Shaping a minibinder against the Marinomonas DUF7709 domain

The chemical problem at this site on the DUF7709 domain-containing protein from Marinomonas is to cover a largely hydrophobic surface while also satisfying the backbone groups of an exposed strand edge and a short turn. All structures and outcomes here are model predictions, untested by experiment.

Target sequence: MTSITKPEDILPEDVNQANLDGIHIRKGTVAAFLQNAKLWQDPNTAKEEKTKLFEAIKETLPALQLLGMFEVFQFQNKTLRALIEEL

Starting 92-residue minibinder: SKKNAKLIRSIFKDLMTAESAEELYEKFESGEFQEKIESFKENSKRLYILVEFFIEDLLFLIRQKSGKESFKDALKEALEMIFPNFTFVNID

In silico complex, binder last:
Amino acid sequence: MTSITKPEDILPEDVNQANLDGIHIRKGTVAAFLQNAKLWQDPNTAKEEKTKLFEAIKETLPALQLLGMFEVFQFQNKTLRALIEEL
Amino acid sequence: SKKNAKLIRSIFKDLMTAESAEELYEKFESGEFQEKIESFKENSKRLYILVEFFIEDLLFLIRQKSGKESFKDALKEALEMIFPNFTFVNID
């Protein structure tokens, strides 16, 4: 069973959020990205579920890019990385 | 750029040697860590927030592994979720 993870599923809304350059960013975003990306690249994940997972991944990208996540880490799955880079 | 990437790698590597949540926060709040972050000048705030979010999200993933006997075992499992999928950016 594939489950979509959102940042609020990781850490509920609270005062530990940040606002950087007018973009609201919240804790749980890194973990949500990692869990969704892991499931997306899982060969047992159905194609329909990969579509839903990718949409959830896209929702986390503005915050991760603003924070410089991909200046520190490189995601190893080439297909997912290419899809992200096309956005 | 290469110097900055190496310094960022050392920051994350040092944090990941923690054996408890208390130790992880102690490292994050240490003067040594703060000095490393401040060396990034105008990027210091952004990098500090990234590391803070990484720590909090990592600690949540550790708690999600509840039922583990030790922080160290839970940390290992959380890191195994991350690192088969990610590597530090190549600084060569």

The starting binder laid helix 4 across the target's Leu67, Met69 and Phe73, and paired its C-terminal strand with target residues 72 to 76. Substitutions are always in the binder, and each mutant was compared with the baseline, the best design up to that point.

1. T87V gave a predicted loss. The binder's strand residue Thr87 had made a backbone hydrogen bond with target Gln74, and had both packed against and hydrogen-bonded to Gln76. Valine has a similar shape but no hydroxyl, which may have mattered, although the mutant could not be placed reliably on the target.

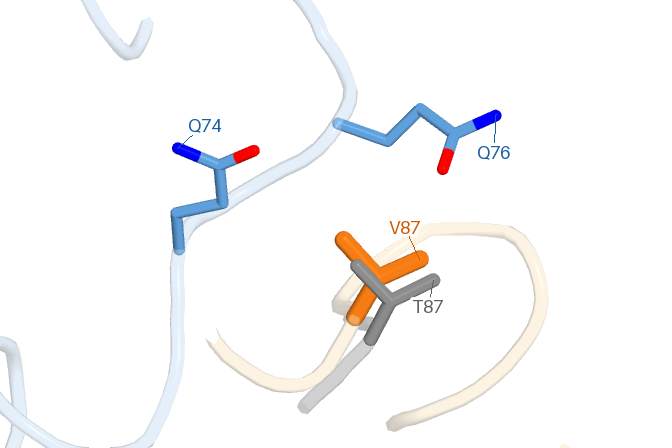
T87V beside target Gln74 and Gln76, with the old side chain gray, the new one orange and target residues blue. Throughout, dashed lines are the polar contacts of just the one model drawn; the description keeps to bonds found in a majority of the models.

2. K45Q+F60I+Q64Y+I82M was computed to be unfavorable. In helix 4, Lys45 had touched target Leu20, Phe60 had covered Ile10 and Gln64 had grazed Gln35, while Ile82 in helix 5 had rested on target Leu34. The new binding mode was uncertain, and no single substitution could be blamed.

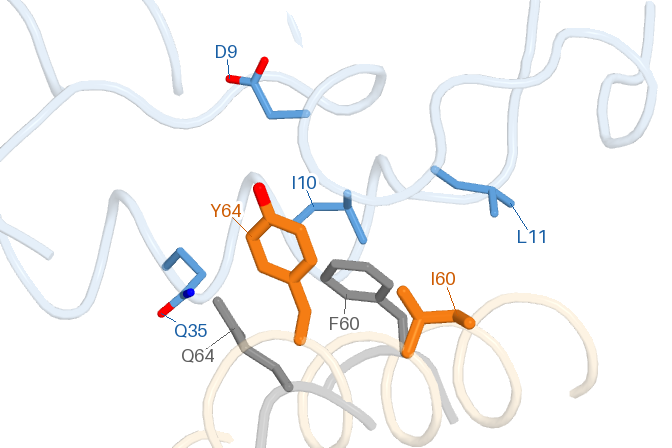
F60I and Q64Y with target Asp9, Ile10, Leu11 and Gln35.

3. With F12Y, predicted binding was weaker. Phe12 in binder helix 1 had sat against the target's Val72 and Phe73. Burying a hydroxyl among such nonpolar neighbors could be costly, but there was no dependable model of the complex to confirm this.

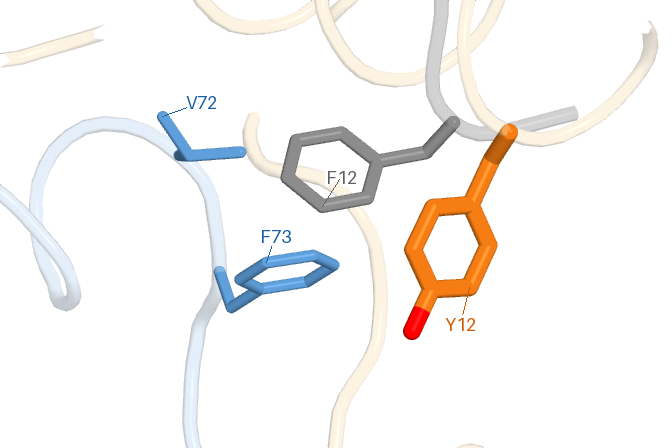
F12Y near target Val72 and Phe73.

4. R46Q also produced a predicted loss. Arg46 in binder helix 4 had packed on target Leu20 and Leu67, hydrogen-bonded to the Leu67 backbone and formed a salt bridge with Glu71. Glutamine is shorter and neutral, but its position was too uncertain to show which interaction, if any, mattered.

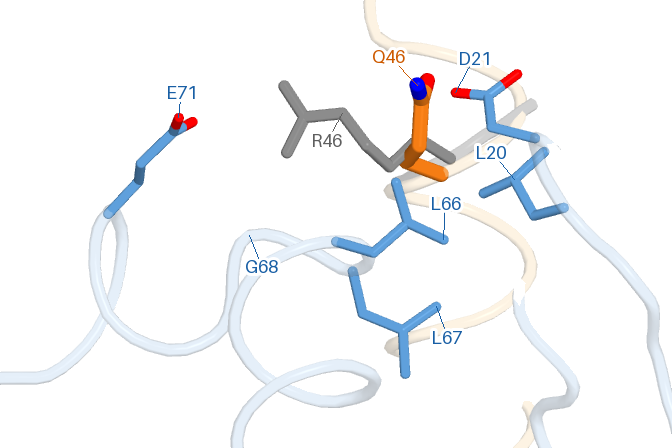
R46Q with target Leu20, Asp21, Leu67 and Glu71.

5. F54Y was unfavorable in the prediction. The binder's Phe54, in helix 4, had leaned on target Phe73. Added bulk and polarity may suit this hydrophobic spot poorly, a tentative reading because the docking remained unresolved.

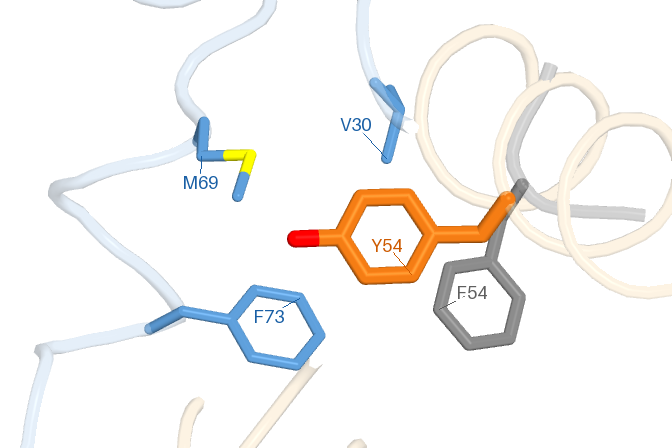
F54Y beside target Val30, Met69 and Phe73.

6. L50F brought a predicted gain and became the baseline. Like the leucine before it, this helix 4 phenylalanine packed on target Leu67 and Met69, presumably filling the space more fully. Elsewhere, binder Met81 reached target Leu34 and binder Ile82 reached Phe73, while binder Glu52 slipped off Lys27.

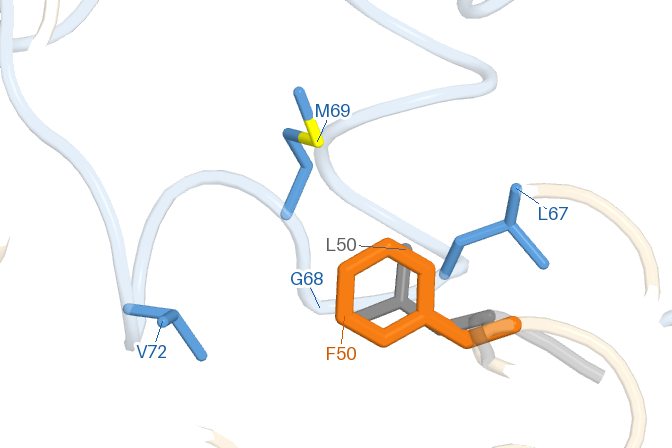
L50F with target Leu67, Gly68, Met69 and Val72.

7. With E52K, the modelled interface improved, and the substitution was kept. This helix 4 glutamate had originally formed a salt bridge with target Lys27, but by now had no persistent contact, and the lysine made none either. Binder Lys45, Phe50 and Phe53 picked up target Leu20, Leu64 and Asn16, respectively, so the benefit was probably indirect.

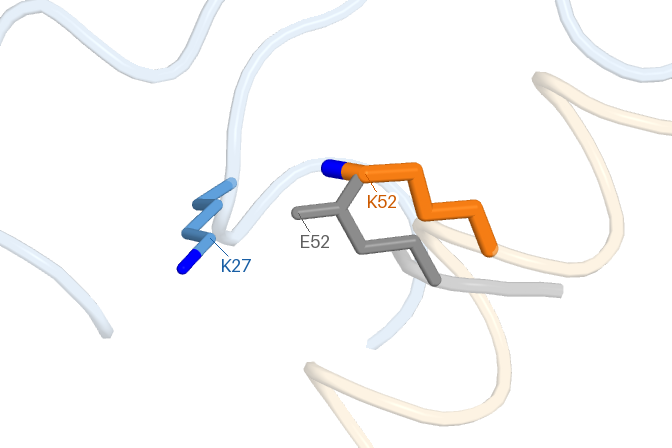
E52K and target Lys27.

8. K45L+E56K+F60L+N85L caused a large predicted loss. Binder position 45 let go of target Leu20, position 56 lost its salt bridge to Lys27, and position 60 kept Leu11 but lost Ile10. Binder loop residue Leu85 retained the backbone bond to target Gln76 and added packing on Ala37 and Gln41. Placing lysine near the target's Lys27 was a plausible liability, though it was never isolated.

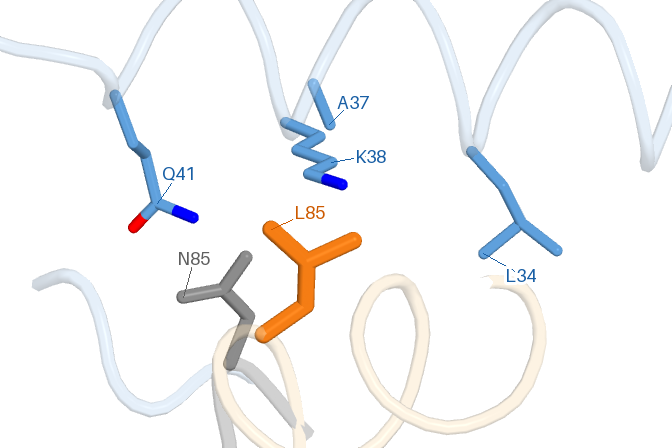
N85L with target Leu34, Ala37, Lys38 and Gln41.

9. K41R made predicted binding much weaker. Neither side chain at this helix 3 position held a lasting contact with the target. Binder Lys45 and Ile49 both lost target Leu20, and binder Phe50 lost Leu64, but why so mild a substitution had this effect was unclear.

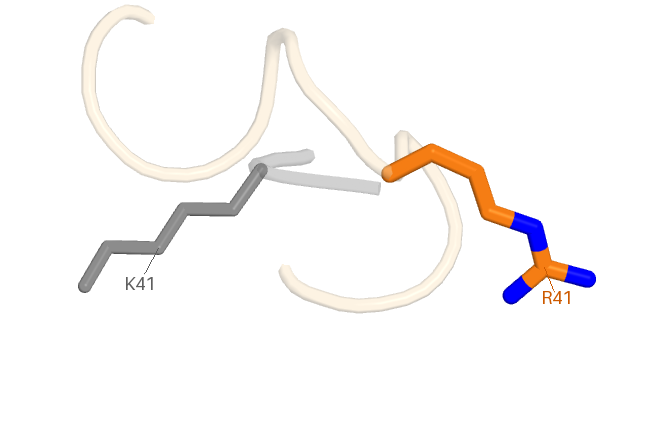
K41R, with no target residue close enough to draw.

10. T87V, now on the baseline carrying L50F+E52K, was again computed to be unfavorable. Binder Val87 kept the backbone bond to target Gln74 and packed against that residue, but lost both the hydrogen bond and the packing with Gln76. Together with the first mutant, this suggested that the threonine hydroxyl was useful beside the target's glutamine.

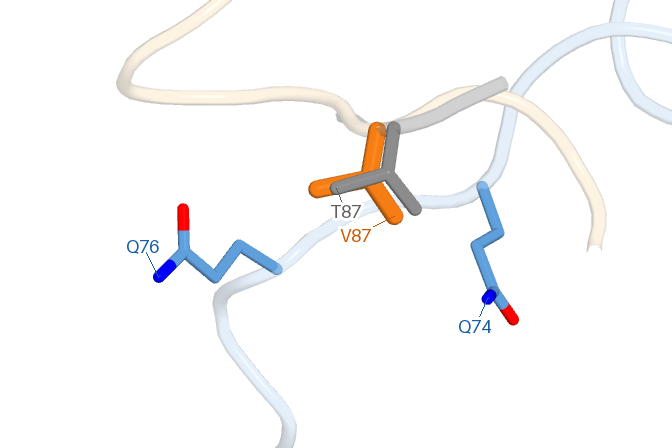
T87V with target Gln74 and Gln76.

11. With V89H, the modelled interface deteriorated sharply. Val89, just past the binder's strand, had packed on target Glu71, Val72 and Phe73 and made a backbone hydrogen bond with Val72. Histidine maintained none of these. A larger, more polar ring probably could not sit close enough to preserve the backbone pairing.

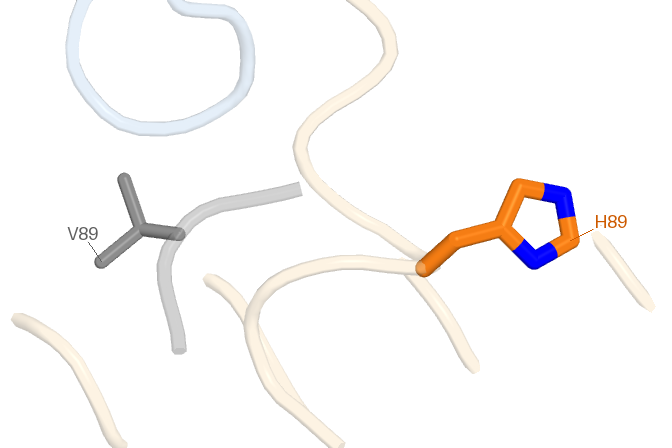
V89H, with the old binder laid onto the new pose and no target residue near enough to draw.

12. F50L, which restored the original leucine, gave a large predicted loss. In this baseline, binder Phe50 spanned target Leu64, Leu67, Met69 and Phe73, whereas leucine reached only Leu67 and Met69. The reversal supported the idea that this patch needs a broad hydrophobic side chain.

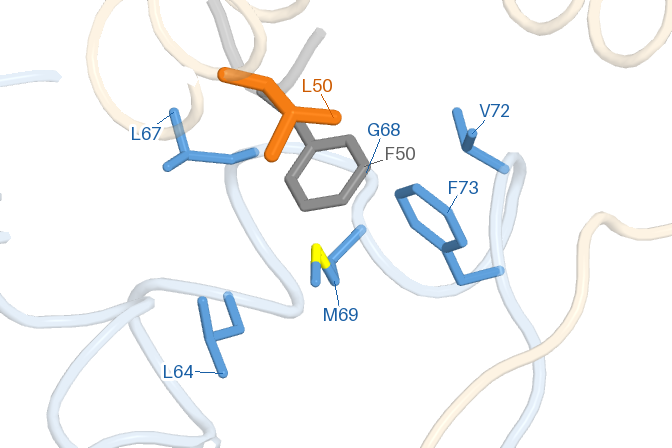
F50L with target Leu64, Leu67, Met69 and Phe73.

13. D57K+F60Y+E80A+F86Y was computed to be strongly unfavorable, with no trustworthy binding mode. Asp57 in binder helix 4 had hydrogen-bonded to the backbone of target Gly28, Thr29, Val30 and Ala31, and lysine cannot replace a carboxylate as an acceptor for backbone NH groups. Binder Phe60 had covered target Ile10 and Leu11, Glu80 had brushed Lys38, and Phe86 had nestled among Phe33, Leu34, Met69, Phe73 and Phe75. Losing the aspartate or burying a hydroxyl at binder position 86 were likely culprits, but the effects could not be separated.

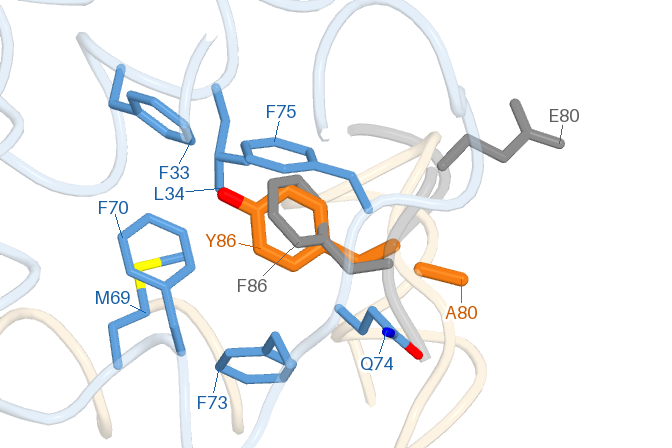
F86Y and E80A with target Phe33, Leu34, Met69, Phe73 and Phe75.

14. A5E+R46P+F54L+F86L strengthened predicted binding and became the baseline. Glu5 in binder helix 1 made a new contact with target Val72. Binder Pro46 kept target Leu67 but gave up Leu20 and the arginine's salt bridge, by then with Asp21, so a positive charge was not essential there. Binder Leu54 kept target Val30 while losing Leu34 and Phe73, and binder Leu86 kept Met69, Phe73 and Phe75 while losing Phe33 and Leu34. Binder Phe50 and Met81 newly reached target Val30 and Ala31, respectively. Smaller side chains may have let the core settle differently, but the credit belonged to the set.

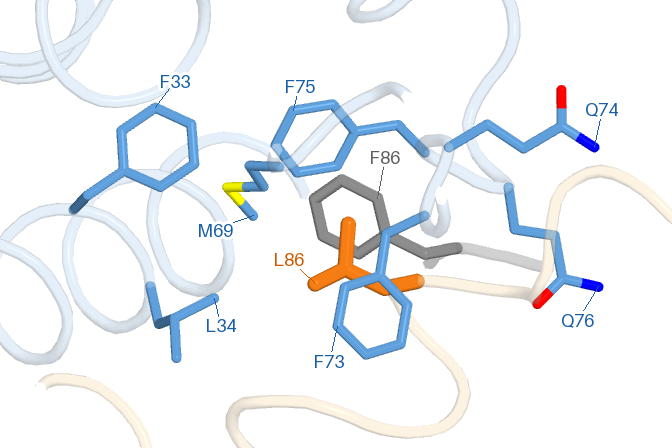
F86L with target Phe33, Leu34, Met69, Phe73 and Phe75.

15. K41R, on this baseline, left predicted binding essentially unchanged and was not kept. The position again stayed clear of the target, although binder Glu56 gained target Lys27 and binder Phe60 gained Ile10. The earlier penalty therefore seemed to depend on the surrounding design.

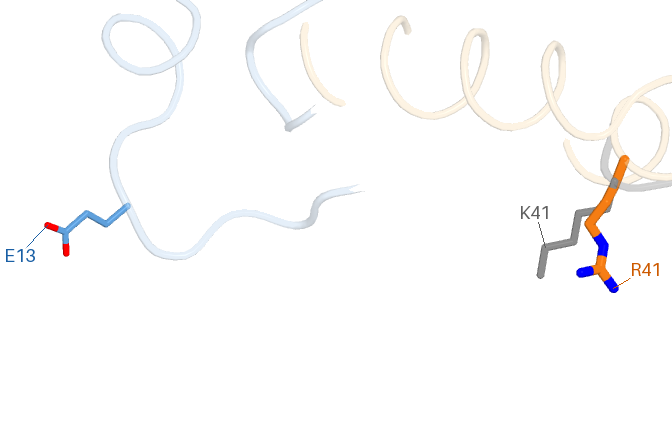
K41R and target Glu13.

16. F83Y was computed to be neutral, and the baseline stood. Phe83, in a binder loop, had packed on target Phe73, while tyrosine held no stable contact. Binder Ile82 took up Phe73, and binder Asn85 gained hydrogen bonds to target Gln41 and the Leu34 backbone, which may have compensated.

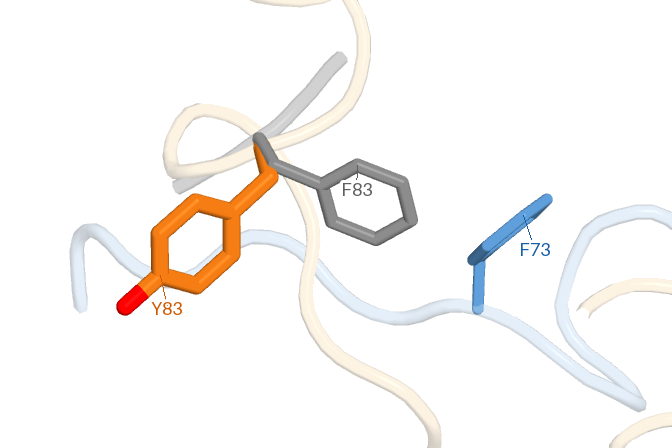
F83Y beside target Phe73.

The best design was mutant 14, carrying A5E+R46P+L50F+E52K+F54L+F86L. It showed a large predicted gain over the start and a confidently modelled interface.

Final binder: SKKNEKLIRSIFKDLMTAESAEELYEKFESGEFQEKIESFKENSKPLYIFVKFLIEDLLFLIRQKSGKESFKDALKEALEMIFPNLTFVNID

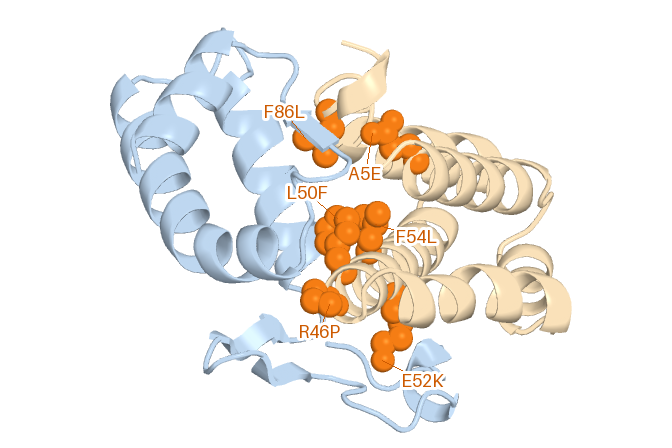
The final complex, with the target pale blue, the binder pale orange and side chains that differ from the start as orange spheres.

The predictions favored a hydrophobic center built around binder Phe50, which covered target Val30, Leu64, Leu67, Met69 and Phe73 and was the best-supported choice. Around it, binder positions 54 and 86 suited nonpolar side chains, with leucine accepted at both as part of a combination. Binder Ile49 and Phe53 extended the packing toward target Ala18 and Ile25 to Lys27, though neither was varied.

At the edges, the models favored keeping backbone pairing with target Val72, Gln74 and Gln76, with threonine at binder position 87 and a compact valine at 89. They also supported retaining binder Asp57 against the backbone of target residues 28 to 31, although it was only changed alongside other positions. Lys52 was preferred to glutamate without a steady contact of its own. The predictions argued against tyrosine at binder positions 12 and 54, glutamine at 46, a smaller leucine at 50, valine at 87 and histidine at 89.